Mutations at the interface between a nanobody and an MFS transporter from Methanobacteriaceae

The surface covered by the nanobody comprised two helical stretches, a strand and neighbouring loops of the target, a protein annotated as an MFS transporter from Methanobacteriaceae. It presented a mixture of hydrophobic, amide and charged side chains.

Target sequence: MRRKKYEVTDFNTMIQIIDSSTTVRLGFNTDNIPYIVPLSFGYEVVDGTIILYVHSASEGHKVDLISKNSQIKVEFDNFIKYYSVGHNFTCSYNSLMAEGKIEAILDDDEKLKALNLLLNHCDFSKKIDSNAKCMKITNVYKITLSNLSCKVHD

Starting nanobody sequence: EVQLVESGGGLVQPGGSLRLSCAASGRGFSRYSLAWFRQAPGQEREFVAGILSNDGTTLYADSVRGRFTNSRDNSKNTLYLQMNSLRAEDTAVYYCAAARVVTERDLKLLRLITYWGQGTLVTVSS

Computed backbone of the complex, before any changes:
């Protein structure tokens, strides 16, 4: 059921939802039950396009799903509070849905940038360089977002 | 989640100087490209100066180049704008802005700004 009064088309608000989120939910296609995984992420905006960066130590299953279909669903949500208005209970929340194209990052310079954006978003002040152990043992992916839809309920 | 608070605005005579500050609370400045915008009465908000997060490149609108200097102090989570040789046309509300962009083009686009301050008024009048 679509509730148009909570829909948000303002890109600034969409970016604020992403910036204030600590994790993202990725939905992968499967033959049966959808595979959903929450991940930490970093992001940047390039030429008006939102690019997410994620990493994974669990490479077998996700690698197989990505090779079959790189199109995924992307979800952010934040619960804020419950409150009463007259006789009704309601809540403040925001949510953002998007389509994503997920691709492995193979280039070491791009991988280094992605990992540092991820660390920065997770509030680590430490930067890594090309010699860091994680450069070799971590799978890193970029996700290009499209077809964003956003709701804000105050 | 990030709050930006400007200060340092006021009344100044033409040719005078002011220094604006923008302090962040919450998350720090290091992840954001930062900018100053201004809005005169009846005008659209316009870019004044910026600093890109990826390489520290400083940017200036042509109308302020050579007169204004922006800088950031990451230890204090503060962005500064030193405004010299002020002119009547510099009269405006000045806004601090933060965004997760990495190019000059994107930092100038109002719709890509993530956080805005509430503004500080600068009046240049004799």
């Amino acid at each position: 059921m679509r509730r148009k009064k909570y829909e948000v088309t303002d890109f600034n608000t969409m970016i604020q939802i992403i910036d204030s989120s600590t994790t993202v939910r990725l939905g992968f296609n499967t033959d049966n039950i959808p595979y959903i995984v929450p991940l930490s992420f970093g992001y940047e905006v390039v030429d008006g396009t939102i690019i997410l960066y994620v990493h994974s130590a669990s490479e077998g299953h996700k690698v197989d799903l990505i090779s079959k279909n790189s199109q995924i669903k992307v979800e952010f949500d934040n619960f804020i509070k419950y409150y009463s208005v007259g006789h009704n209970f309601t809540c403040s929340y925001n949510s953002l849905m998007a389509e994503g194209k997920i691709e492995a990052i193979l280039d070491d310079d791009e991988k280094l940038k992605a990992l540092n954006l991820l660390l920065n978003h997770c509030d680590f002040s430490k930067k890594i360089d090309s010699n860091a152990k994680c450069m070799k043992i971590t799978n890193v992916y970029k996700i290009t977002l499209s077809n964003l839809s956003c709701k804000v309920h105050d | 989640e990030v709050q930006l608070v400007e200060s340092g605005g006021g009344l100044v005579q033409p040719g005078g100087s002011l220094r604006l500050s923008c302090a962040a609370s919450g998350r720090g400045f290091s992840r954001y490209s930062l900018a100053w915008f201004r809005q005169a009465p009846g005008q659209e908000r316009e870019f004044v100066a910026g600093i890109l997060s990826n390489d520290g490149t400083t940017l200036y609108a042509d109308s302020v180049r050579g007169r204004f200097t922006n800088s950031r102090d990451n230890s204090k989570n503060t962005l500064y704008l030193q405004m010299n040789s002020l002119r009547a046309e510099d009269t405006a509300v000045y806004y601090c802005a933060a965004a997760r962009v990495v190019t000059e083009r994107d930092l100038k686009l109002l719709r890509l700004i993530t956080y805005w301050g509430q503004g500080t008024l600068v009046t240049v009048s004799s």

All structures and changes in binding described here were computational predictions, not experimental observations. Residues were numbered sequentially along each chain, without an antibody numbering scheme. Every mutation was made in the nanobody, and each trial was built on and compared with the reference, meaning the best design so far.

Trial 1 introduced L109N and R111E into CDR3 of the starting design. L109 had no stable contact with the target, and R111 only grazed target F11, N12 and G48. The variant was predicted to bind about as well as the reference and was not retained. N109 remained free, E111 grazed target F11, and binder R105 lost its salt bridge to target D47. Both mutated positions appeared peripheral.

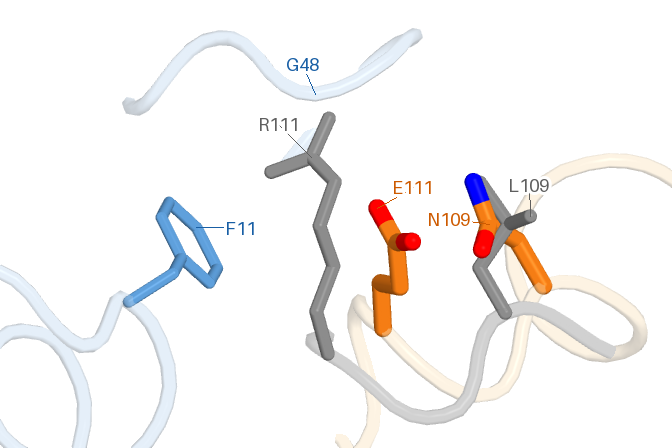
R111E and L109N near target F11 and G48, with old side chains in gray, new ones in orange and target residues in blue. These views use one predicted model apiece and draw its polar contacts as dashes; some don't hold up in repeat predictions, and the text doesn't count them.

Trial 2 combined D106W and T114Q in CDR3. D106 had hydrogen-bonded to the backbone of target D47 despite their like charges, while T114 lay against target I15, Q16 and D19 and made a backbone hydrogen bond to Q16. The pair greatly weakened predicted binding. The variant could not be placed reliably, although larger side chains might have crowded either site.

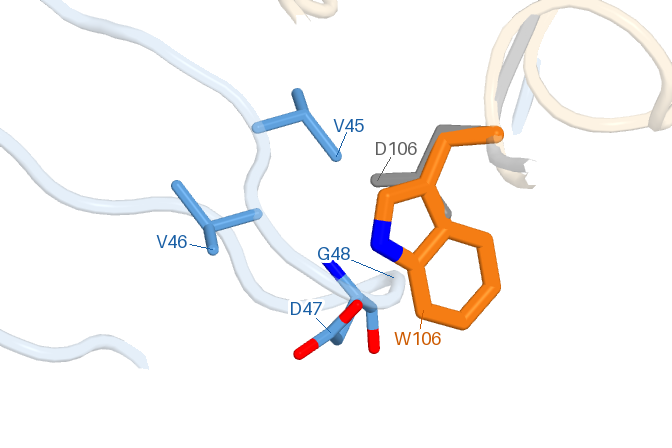
D106W overlaid on the reference pose, with target V45, V46, D47 and G48.

Trial 3 paired Y32F in CDR1 with D106N. Y32 had rested on and hydrogen-bonded to target D19, and D106 had bonded to the target D47 backbone. In the model, the mutant looked like a large step backward. No dependable pose emerged. Removing the like charge beside target D47 was evidently insufficient to benefit this pair, but the two effects could not be separated.

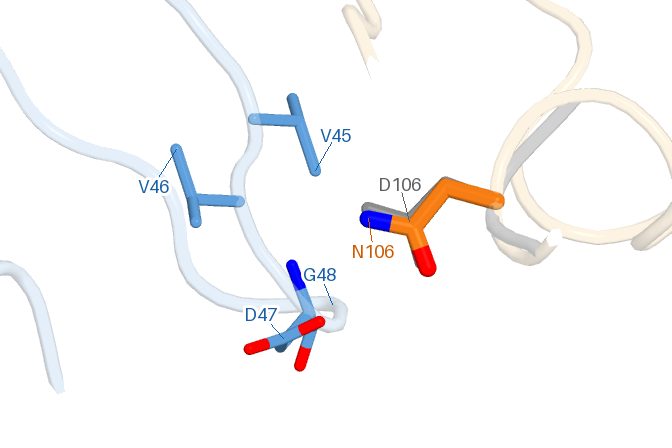
D106N superimposed on the reference pose, beside target V45 through G48.

Trial 4 replaced two arginines through R31A and R100M. In CDR1, R31 had contacted target N120, bonded to its backbone and formed a salt bridge with target D123. In CDR3, R100 had lain against target Y43, bonded to its backbone and paired main chain to main chain with target V45. The mutations made computed binding much weaker. The pose was uncertain, but the loss of two positively charged hydrogen-bond donors was a plausible cause.

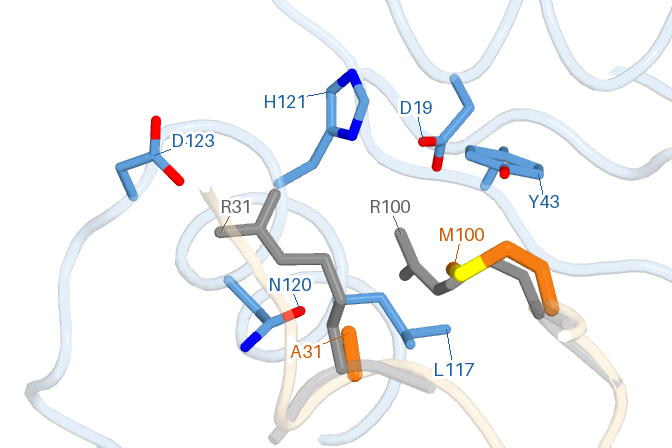
R31A and R100M overlaid on the reference pose, with target Y43, N120 and D123 among the residues drawn.

Trial 5 tested R27S and T114M. R27, in CDR1, had bonded to the backbones of target D19 and H121 and paired with the charge of target D123, while T114 sat on the helix bearing target I15 and Q16. For this variant, predicted affinity declined. Its contacts could not be assigned, although serine probably lacked the reach of arginine and methionine may have fitted the helix poorly.

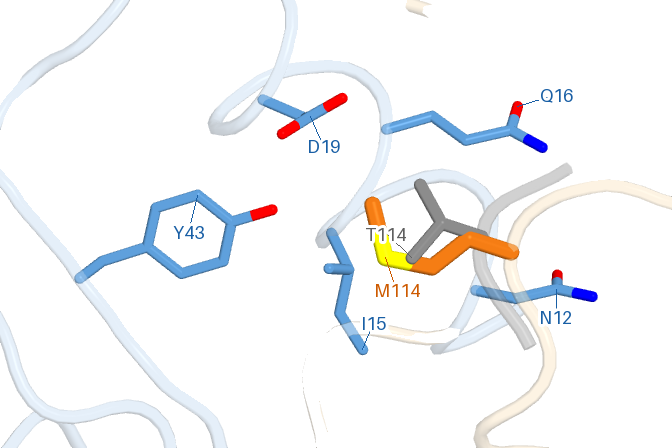
T114M with target N12, I15, Q16, D19 and Y43.

Trial 6 made R100N and D106Y, at positions that had engaged target Y43 and V45 in the strand and target D47 in the following loop. The variant was expected to bind far less avidly than the reference. It had no reliable pose, possibly because two attachments along one stretch of the target were disturbed together.

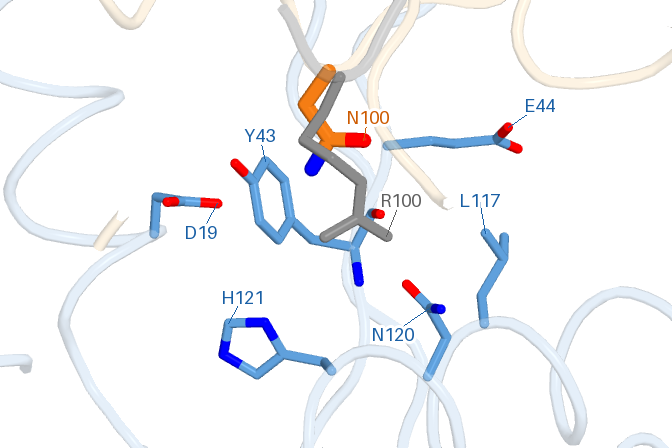
R100N placed on the reference pose, near target Y43, E44 and N120.

Trial 7 combined R100T with L112Y. R100 had rested on target Y43, and L112, also in CDR3, on target F11, V45 and G48. The mutations weakened modelled binding and left the pose unresolved. Threonine may have been too short to lie along target Y43, or tyrosine too bulky for the patch that leucine had occupied.

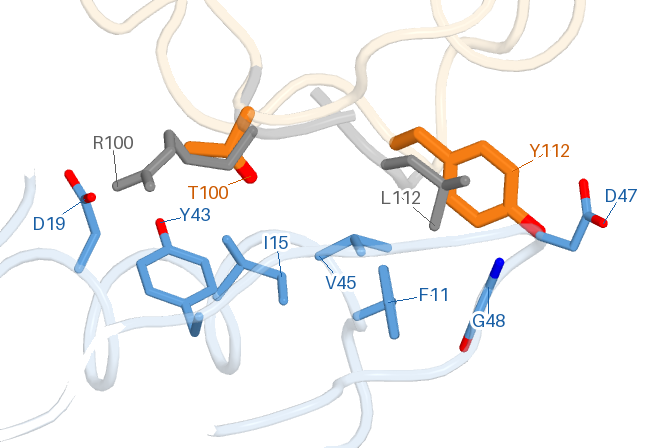
R100T and L112Y, with target residues including F11, Y43, V45 and G48.

Trial 8 introduced R31Y and R100K, replacing the arginine that met target N120 and D123 and the one that met target Y43 and V45. The mutant looked like an improvement in predicted binding and became the reference. Y31 lay against target N116, L117, N120 and K127. K100 preserved the packing on target Y43 and the main-chain bond to V45, and hydrogen-bonded to target N120. Binder D106 also gained packing on target D47 and a bond to the G48 backbone. A broad ring probably suited the helical surface while lysine conserved a long, positive side chain, but neither mutation was tested alone.

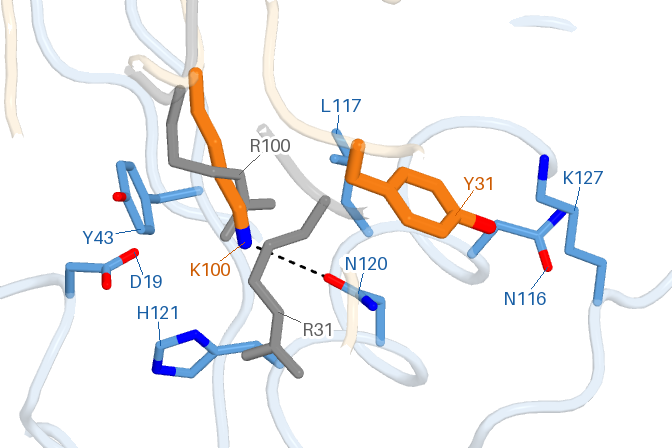
R31Y and R100K with target Y43, N116, L117, N120 and K127.

Trial 9 tested Y31F and D106Q. Y31 had covered target N116, L117, N120 and K127, and D106 had bonded to the backbones of target D47 and G48. These changes made predicted binding much weaker, and no trustworthy pose was obtained. The tyrosine hydroxyl may have mattered, or the short aspartate may have matched the loop backbone in a way that glutamine could not.

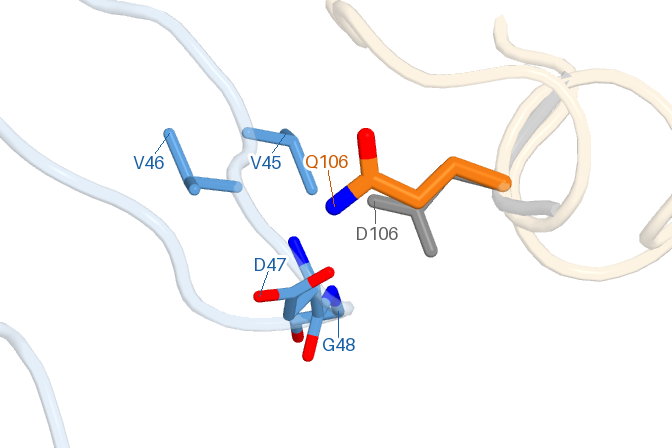
D106Q overlaid on the reference pose, next to target V45 through G48.

Trial 10 made G28N and Y32F in CDR1. G28 had only brushed target N120, whereas Y32 had packed and hydrogen-bonded at target D19. Computed affinity improved, and both mutations were carried forward. N28 hydrogen-bonded to target N120, as binder S30 now did, and F32 merely skimmed target D19 and Y43. Binder R27 gained a salt bridge to target D19 and stopped packing against D123. The new polar contacts probably outweighed the lost hydroxyl, which also made D106N the likelier liability in trial 3.

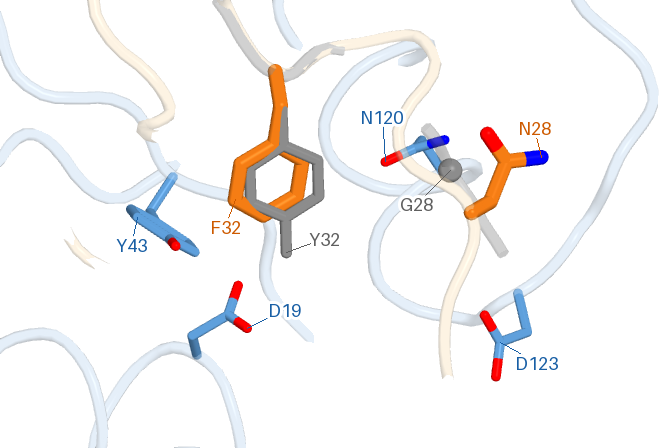
G28N and Y32F with target D19, Y43, N120 and D123.

Trial 11 combined F32M and K100W. F32 had made only glancing contacts, while K100 lay along target Y43 and bonded through its backbone to target V45. The variant was predicted to bind far less avidly than the reference. Its placement was uncertain. Because F32 contacted so little, the exchange of a flexible cation for a bulky ring at position 100 seemed the more probable cause.

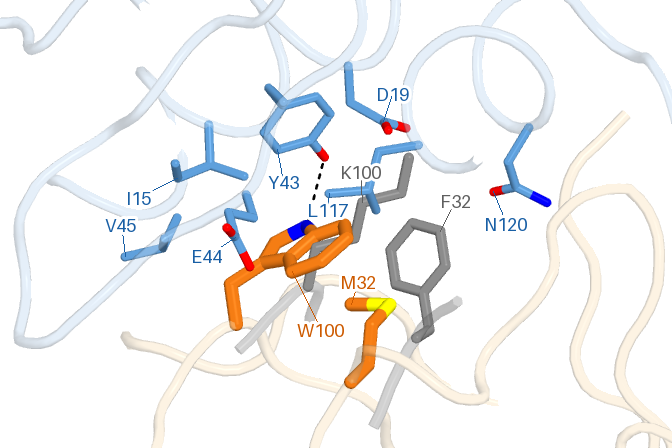
F32M and K100W near target D19, Y43, E44 and V45.

Trial 12 changed consecutive CDR3 residues through L112F, I113G and T114V. L112 had rested on target F11 and G48, and I113 had made a backbone hydrogen bond to target N12. T114 had made such bonds to target N12 and Q16 while contacting I15 and Q16. Together the mutations sharply weakened modelled binding. F112 retained only target F11, G113 kept its bond, and V114 stayed on the helix but lost the bond to target N12. Binder N28 and S30 both released target N120, and binder Y115 no longer packed against target Q16. A larger ring, a more flexible backbone or the missing hydroxyl might have shifted the wider interface.

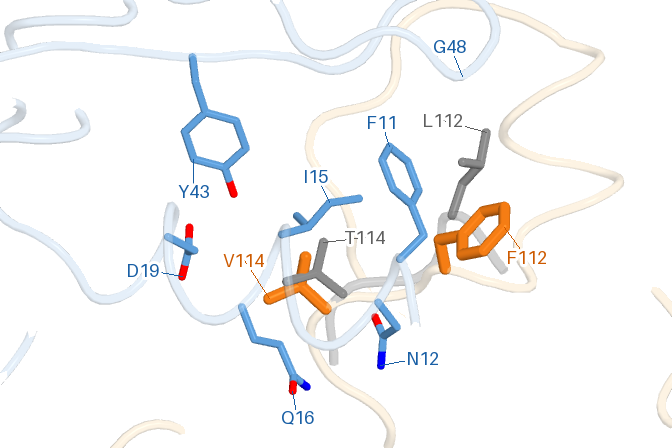
L112F and T114V with target F11, N12, I15, Q16 and D19.

Trial 13 introduced Y31R and K100M. Y31 had covered the patch around target L117 and N120, and K100 had adjoined target Y43 and V45. By prediction, the mutant looked like a major step backward. No credible pose was available to explain this, although the result was consistent with a preference for tyrosine at position 31, a positive charge at position 100, or both.

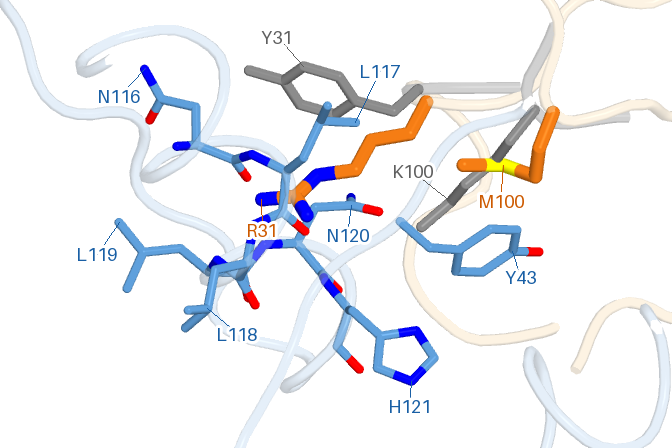
Y31R and K100M superimposed on the reference pose, with target Y43 and N116 through H121.

Trial 14 combined N28V, V101H and T114S. N28 had hydrogen-bonded to target N120, V101 in CDR3 had packed against target V45, and T114 had engaged target N12, I15 and Q16. The mutations made computed binding much weaker, leaving the pose undetermined. Valine could not supply the amide hydrogen bond, histidine brought a larger polar ring to a hydrophobic contact, and serine lacked a methyl group. Any of these could have contributed.

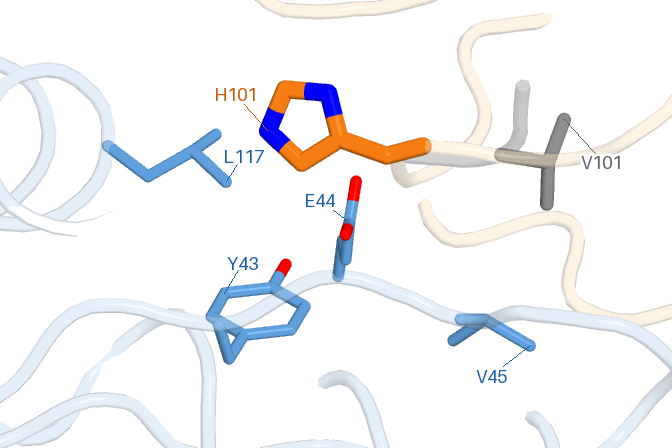
V101H placed on the reference pose, with target Y43, E44, V45 and L117.

Trial 15 tested S30I and L112T. S30 had hydrogen-bonded to target N120, and L112 had lain against target F11 and G48. Predicted affinity declined. I30 settled against target K127, but T112 only brushed target N12 and I15. Binder L110 and R111 gained backbone bonds to target N12 as T114 lost its own, binder R105 formed a salt bridge with target D47, and binder N28 lost its bond to target N120. The rearrangement apparently failed to compensate for the lost hydrogen bonds and leucine packing.

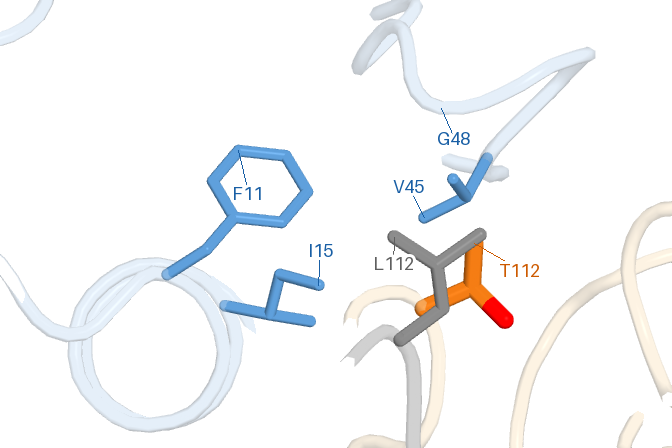
L112T with target F11, I15, V45 and G48.

Trial 16 combined S30I, F32D and I113Q. S30 had bonded to target N120, F32 had skimmed target D19 and Y43, and I113 had made a backbone bond to target N12. The variant was predicted to bind more avidly than the reference and replaced it. I30 lightly touched target N120 and K127, D32 had no persistent contact, and Q113 kept the backbone bond. These contacts did not explain the gain. The presence of S30I here did, however, point to L112T as the likelier liability in trial 15.

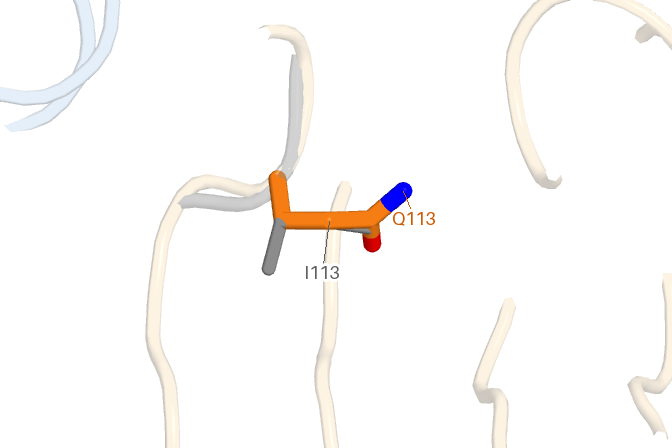
I113Q, with no target residue near enough to be drawn.

The trial 16 design was the best overall, with predicted binding far better than that of the starting nanobody. It carried G28N, S30I, R31Y, Y32D, R100K and I113Q.

Final nanobody sequence: EVQLVESGGGLVQPGGSLRLSCAASGRNFIYDSLAWFRQAPGQEREFVAGILSNDGTTLYADSVRGRFTNSRDNSKNTLYLQMNSLRAEDTAVYYCAAAKVVTERDLKLLRLQTYWGQGTLVTVSS

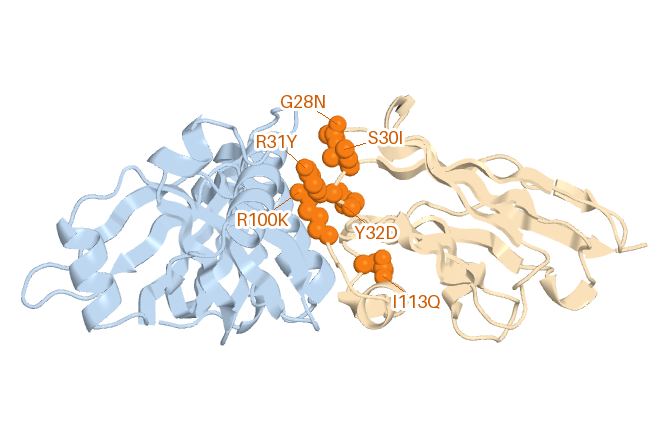
The whole final complex, with the target in pale blue, the nanobody in pale orange and side chains that differ from the start as orange spheres.

Taken together, the predictions favored a CDR1 with arginine at position 27 to pair with target D19, an amide at 28 to bond to target N120, and tyrosine at 31 to cover target N116, L117, N120 and K127. In CDR3, they favored a long, positive side chain at 100 along target Y43, valines at 101 and 102 against target V45 and V46, and aspartate at 106 for the backbone of target D47 and G48. Leucine at 112 on target F11, threonine at 114 on target I15 and Q16, and tyrosine at 115 on target Q16 and D19 completed the interface, although positions 102 and 115 were never varied.

Binder positions 30, 32, 109, 111 and 113 appeared more tolerant of substitution. Because mutations always came in groups, each preference remained an inference. Within that limit, the predictions favored avoiding neutral residues at 100, aromatic or small polar residues at 112, substitutes for threonine at 114, and replacement of the aspartate at 106, even though it lay beside a like charge.